User: Which surface of Thermoflavifilum cytochrome c does this 93-residue minibinder cover?

Target: MKKILWTGATAVVLGLLAACGGNSSNQSAATSGPVSNASSATTATAPSASTASSASSAVEKGQELFQANCSACHRIHEKLIGPPLAGVTKIRSKQWLYNWIRNSQAVINSGDTAAINLYKEYNQVQMTPFPQLSNEDIDNILAYIDAQSGQQ

Starting binder: SEKEEFEKRKNNAKKMLKGFIKYYKKEGDKDSLAHYKLLKKFYDKLDKKENEEEVEELFDELYEEFDKLDISEDARNQLNAILVHMYIVLVLQ

This is the structural model for those sequences.
Amino acid sequence: MKKILWTGATAVVLGLLAACGGNSSNQSAATSGPVSNASSATTATAPSASTASSASSAVEKGQELFQANCSACHRIHEKLIGPPLAGVTKIRSKQWLYNWIRNSQAVINSGDTAAINLYKEYNQVQMTPFPQLSNEDIDNILAYIDAQSGQQ
Amino acid sequence: SEKEEFEKRKNNAKKMLKGFIKYYKKEGDKDSLAHYKLLKKFYDKLDKKENEEEVEELFDELYEEFDKLDISEDARNQLNAILVHMYIVLVLQ
């Protein structure tokens, strides 16, 4: 560990890109998920118009935050340095995502098995911590991810 | 153009750095102030850089200072993750 990092930014980054590029040995995509039977969602209870207006604003703010903070390492529908993000809000709670985005290392160190498995799956690359992002900032990012997930 | 794309990447990196700088200054403990000091230097010098070659030289300077920081291993790992992310944004796209 000691001397490997002395010109380390260049070497570490090249190692990361090589690890991400074209590795097809792991094809576990997002789960194919049950297509029916979101529990009680069969009757579309239409949200109010004000909710639609807020959602559009959240998506626009989320797009800016995603492009600024996330897009160097993530895509919505395909693997890059990190996992594809489509459907992530259906797999992880908001509280888990708040903790993970702000400090993934702390979630891994707490013994969270999903975090540990994700860390191992992506070659133990540490996701950049974003402790400055508020819950509202993260909610906006997730709204953008959800909107992009639906576009296919 | 190449110049427009570099300025876009530079502006993106500066936006992220401002967020980190504000956060670590407010936290105020020894390790957070070390993050703040290094990232503030990065932000101030990055503004004057006009191409990737100058950014590469800036990273060499930053890592020389980074290597001398007296901070916990956890703080060092997190600061390095930030620096690597900035390198991806500014140099590797």

Reply: Binder helix 1 lies against target A68, N69 and loop residues F130 to Q132. Helix 4 covers target N103, Q105, Q126, T128 and P129, and reaches V13 and L17. All structures and outcomes here are computed predictions, with no binding measured.

User: What do the binder mutations N12T and G19K do?

Reply: N12 rests on target A68 and hydrogen-bonds to its backbone, while G19 grazes target Q132. Predicted affinity is essentially unchanged, so the starting design stays. K19 packs against Q132, but T12 only brushes A68 and binder M16 leaves target A68 and N69, so gains and losses may cancel.

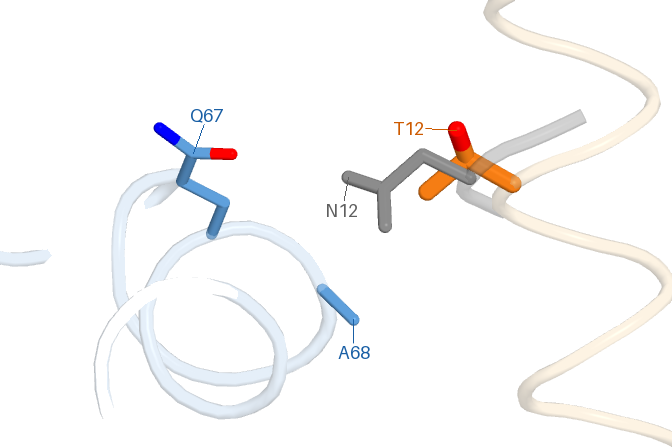
N12T is shown with the old side chain gray, the new one orange, and target Q67 and A68 blue. The close-ups each come from a single predicted structure, whose polar contacts are dashed; some don't hold up in repeat predictions, and the text doesn't count them.

User: What about N12I, E56F and V84F?

Reply: N12 bonds to target A68, E56 has no lasting contact, and V84 touches target V13. Predicted affinity increases, making this the best design so far. I12 packs against A68, F84 meets target W6 and T10, and F56 stays free. Added hydrophobic packing may help, though no mutation is isolated.

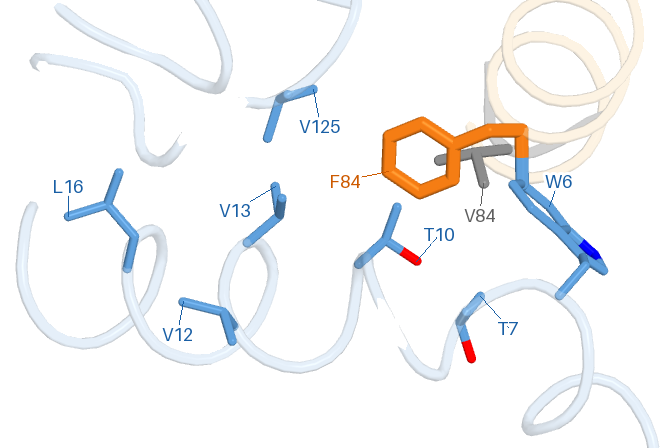
V84F appears with target W6, T10 and V13.

User: And adding G19D and Y24F?

Reply: G19 and Y24 lightly touch target Q132 and P131, respectively. Predicted affinity decreases sharply. The binder shifts, D19 still only grazes Q132, and F24 has no stable partner. These small contact changes do not explain the loss.

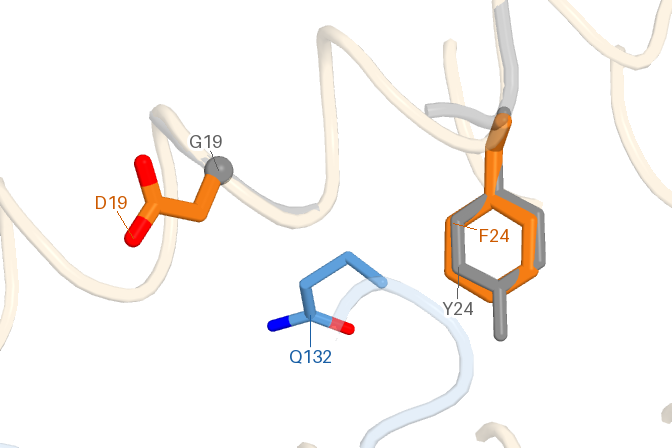
G19D and Y24F are shown near target Q132, with the old binder overlaid on the new pose.

User: How do Y23I, Y63L and I88M fare?

Reply: Y23 lies against target P131 and Q132, Y63 against target L5 and W6, and I88 against target A72 and I81. There is a large decrease in predicted affinity. The binder cannot be placed reliably, perhaps because three packing sites change at once.

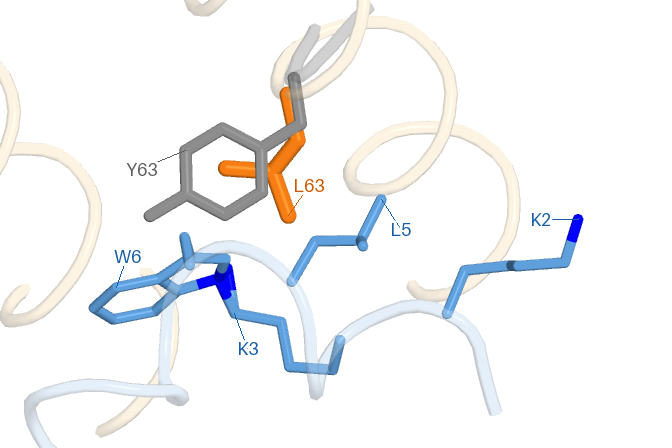
Y63L is overlaid on the earlier pose beside target L5 and W6.

User: What happens with I12V and Y23F?

Reply: I12 contacts target A68, and Y23 target P131 and Q132. Predicted affinity decreases. Both replacements keep those partners in a shifted pose, while binder F59 gains target W6 and binder Y63 gains target A9. The lost methyl or hydroxyl group may matter to the fit.

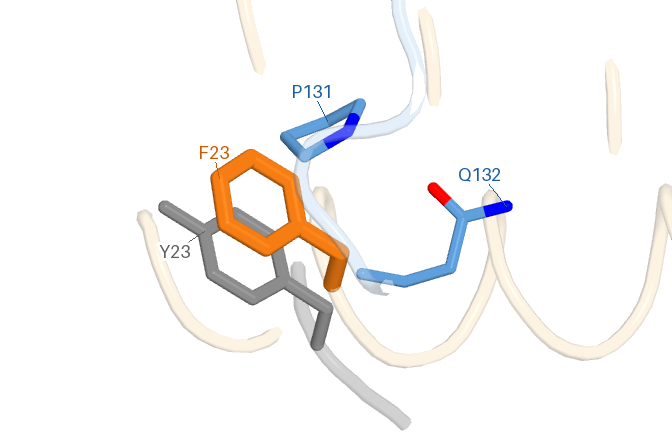
Y23F is drawn with target P131 and Q132.

User: What about I12L, Q78T and N80I?

Reply: I12 sits on target A68, Q78 on target P129, and N80 skims target W6. This trial decreases predicted affinity. L12 keeps A68, T78 keeps P129 and bonds to target Q105, and I80 meets target V13. However, the pose moves and binder I82 loses P129, which may outweigh the gains.

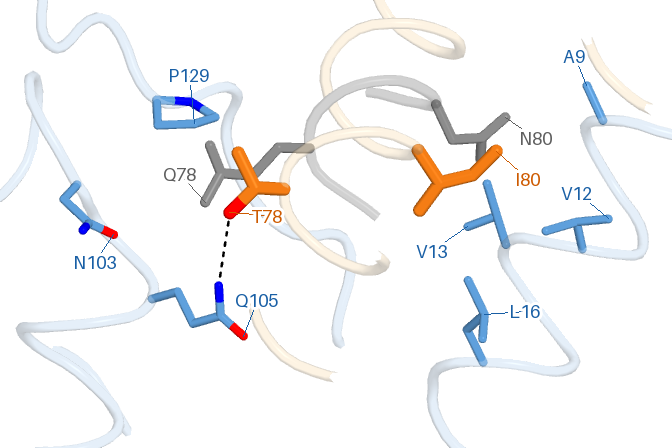
Q78T and N80I appear with target V13, Q105 and P129.

User: And D67E with Q78N?

Reply: D67 has no regular partner, and Q78 rests on target P129. Predicted affinity increases, and both mutations carry forward. N78 keeps P129 and hydrogen-bonds to target Q105 and Q126, while E67 just brushes target G8. The shorter amide plausibly fits between the two glutamines, though E67 could contribute.

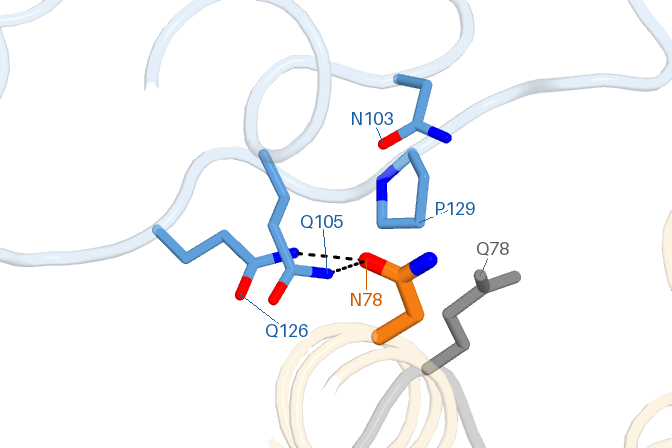
Q78N is shown among target Q105, Q126 and P129.

User: What do E57W and Y63R do?

Reply: In helix 3, E57 makes no persistent contact, while Y63 packs against target W6 and A9. With an increase in predicted affinity, this becomes the best design so far. The pose shifts, but neither new residue steadily touches the target, so the contacts leave the gain unexplained.

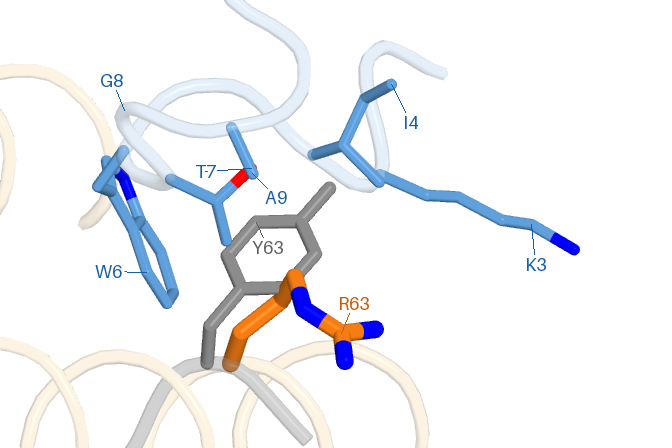
Y63R is drawn near target W6 and A9.

User: How about F59I and Q93W?

Reply: F59 leans on target W6, and Q93, at the binder's end, on target A72. Predicted affinity decreases, so neither is kept. In a shifted pose, W93 covers target S71 and A72, but I59 loses W6. Giving up that aromatic pairing may be the cost.

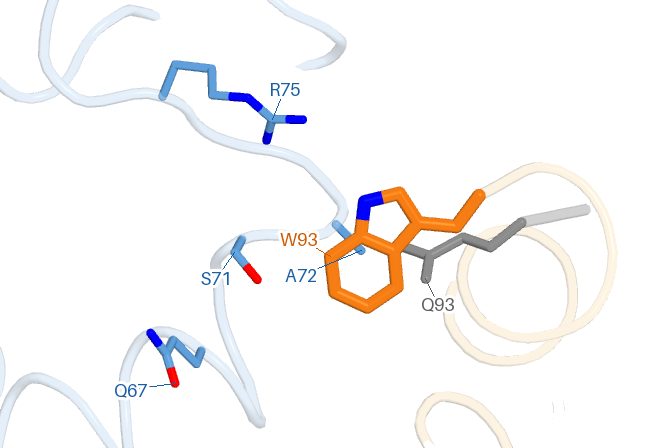
Q93W appears beside target S71 and A72.

User: What follows from N78H, L83D and I88V?

Reply: N78 bonds to target Q105 and Q126, L83 has no stable contact, and I88 covers target A72 and I81. Predicted affinity decreases greatly. H78 bonds to target N103 instead, D83 bonds to target W6, and V88 keeps both partners. The binder moves, its I82 losing target P129 and its Y87 losing W6. The new bonds probably cannot repay those losses.

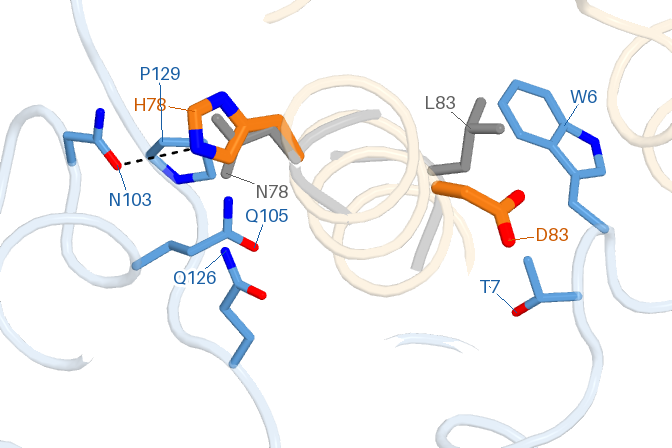
N78H and L83D appear with target W6, N103 and Q105, the old binder overlaid on the new pose.

User: And I12F, Y24I and N77T?

Reply: I12 touches target A68, Y24 grazes target P131, and N77 hydrogen-bonds to target Q105. The result is a steep decrease in predicted affinity. The pose shifts, with F12 still on A68 and I24 out of steady contact. T77 merely packs against Q105, and binder D74 loses it altogether, suggesting that this polar network matters.

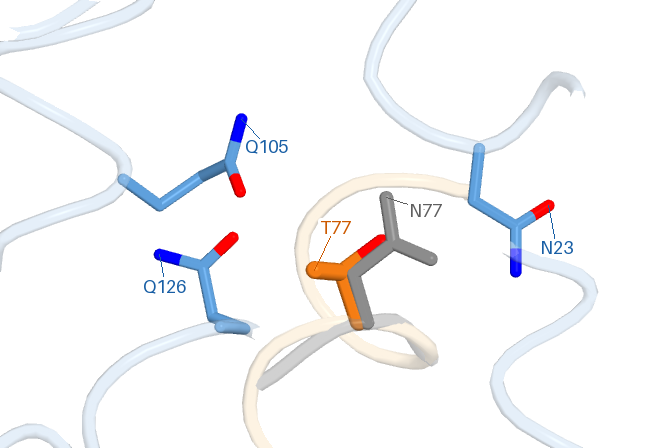
N77T is shown near target Q105 and Q126, with the old binder overlaid on the new pose.

User: What about Y23L and A81V?

Reply: Y23 packs against target P131 and Q132, and A81 against target Q126. Predicted affinity decreases markedly, and no reliable pose emerges. Leucine may miss the ring's packing against proline, or valine may crowd a tight spot.

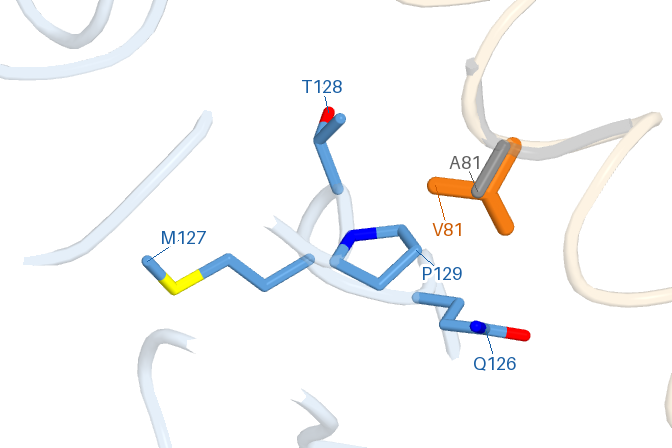
A81V is overlaid on the earlier pose beside target Q126 to P129.

User: How do I12M and F20L fare?

Reply: I12 meets target A68, and F20 target F130 and Q132. Here predicted affinity decreases. The binder shifts, M12 only skims target Q67 and A68, and L20 trades F130 for target P131. Both sites probably fit less snugly.

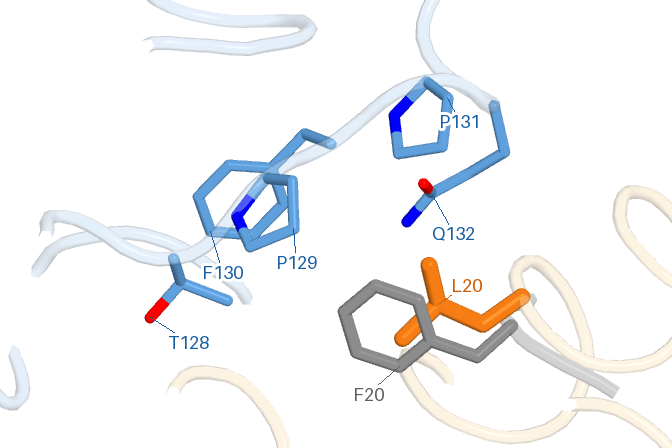
F20L is drawn with target F130, P131 and Q132.

User: And F20Q with R63A?

Reply: F20 lies on target F130 and Q132, while R63 has no steady partner. The pair decreases predicted affinity. In an altered pose, Q20 bonds to target Q132 and the P129 backbone, and A63 grazes target T7. Binder K15 and Y87 gain target A68 and L14, respectively. Like leucine, glutamine loses F130, hinting that position 20 needs its ring.

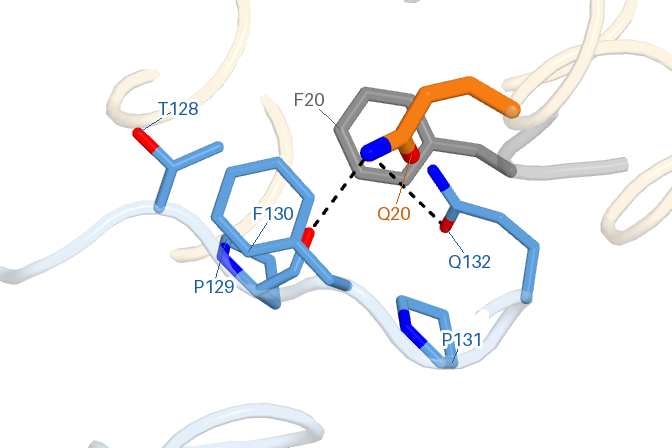
F20Q appears with target P129, F130 and Q132.

User: What do G19F, Y24H and F66H do?

Reply: G19 brushes target Q132, Y24 brushes target P131, and F66 has no lasting target contact. Predicted affinity decreases substantially. F19 packs against Q132, neither histidine engages the target, and binder I12 loses target A68, although binder F56 gains target K3. Every trial replacing Y24 fares badly, so it may support the fold, but it never changes alone.

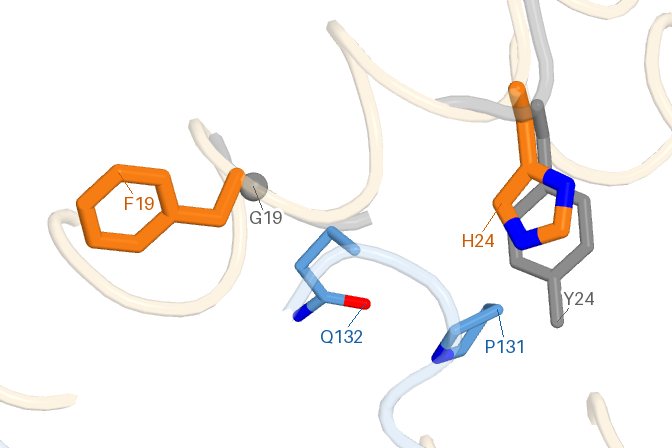
G19F and Y24H are shown near target P131 and Q132.

User: Which design is best overall?

Reply: It carries N12I, E56F, E57W, Y63R, D67E, Q78N and V84F, with a confidently modelled interface and a large increase in predicted affinity over the start.

Final binder: SEKEEFEKRKNIAKKMLKGFIKYYKKEGDKDSLAHYKLLKKFYDKLDKKENEEEVFWLFDELREEFEKLDISEDARNNLNAILFHMYIVLVLQ

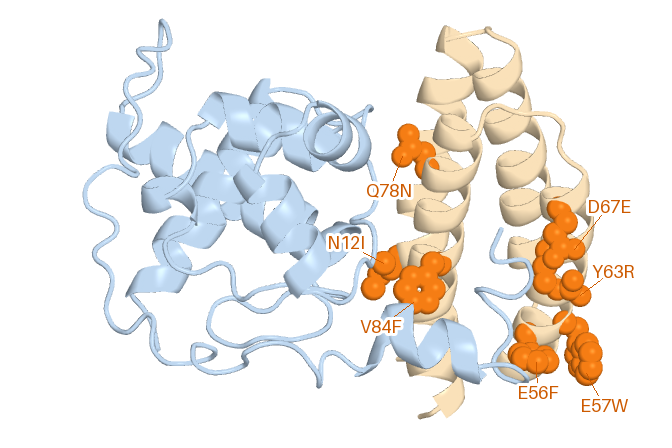
The final complex shows the target pale blue, the binder pale orange and the mutated side chains as orange spheres.

User: What does this target want from a binder?

Reply: Mutations come in groups, so individual preferences are inferred. On helix 1, the predictions favor isoleucine at 12 against target A68, and aromatic F20 and Y23 along target F130 to Q132. On helix 4, they favor polar D74, N77 and N78 around target Q105, with N78 also bonding to target Q126. Small A81, hydrophobic I82 and hydrogen-bonding H85 meet target Q126, P129 and T128, respectively. Binder I88 covers target A72 and I81, while the rings of binder F59 and Y87 pack against target W6.

The predictions argue against replacing binder F20, Y23 or Y24, disturbing the bonds to target Q105, or adding contacts at the expense of the existing packing.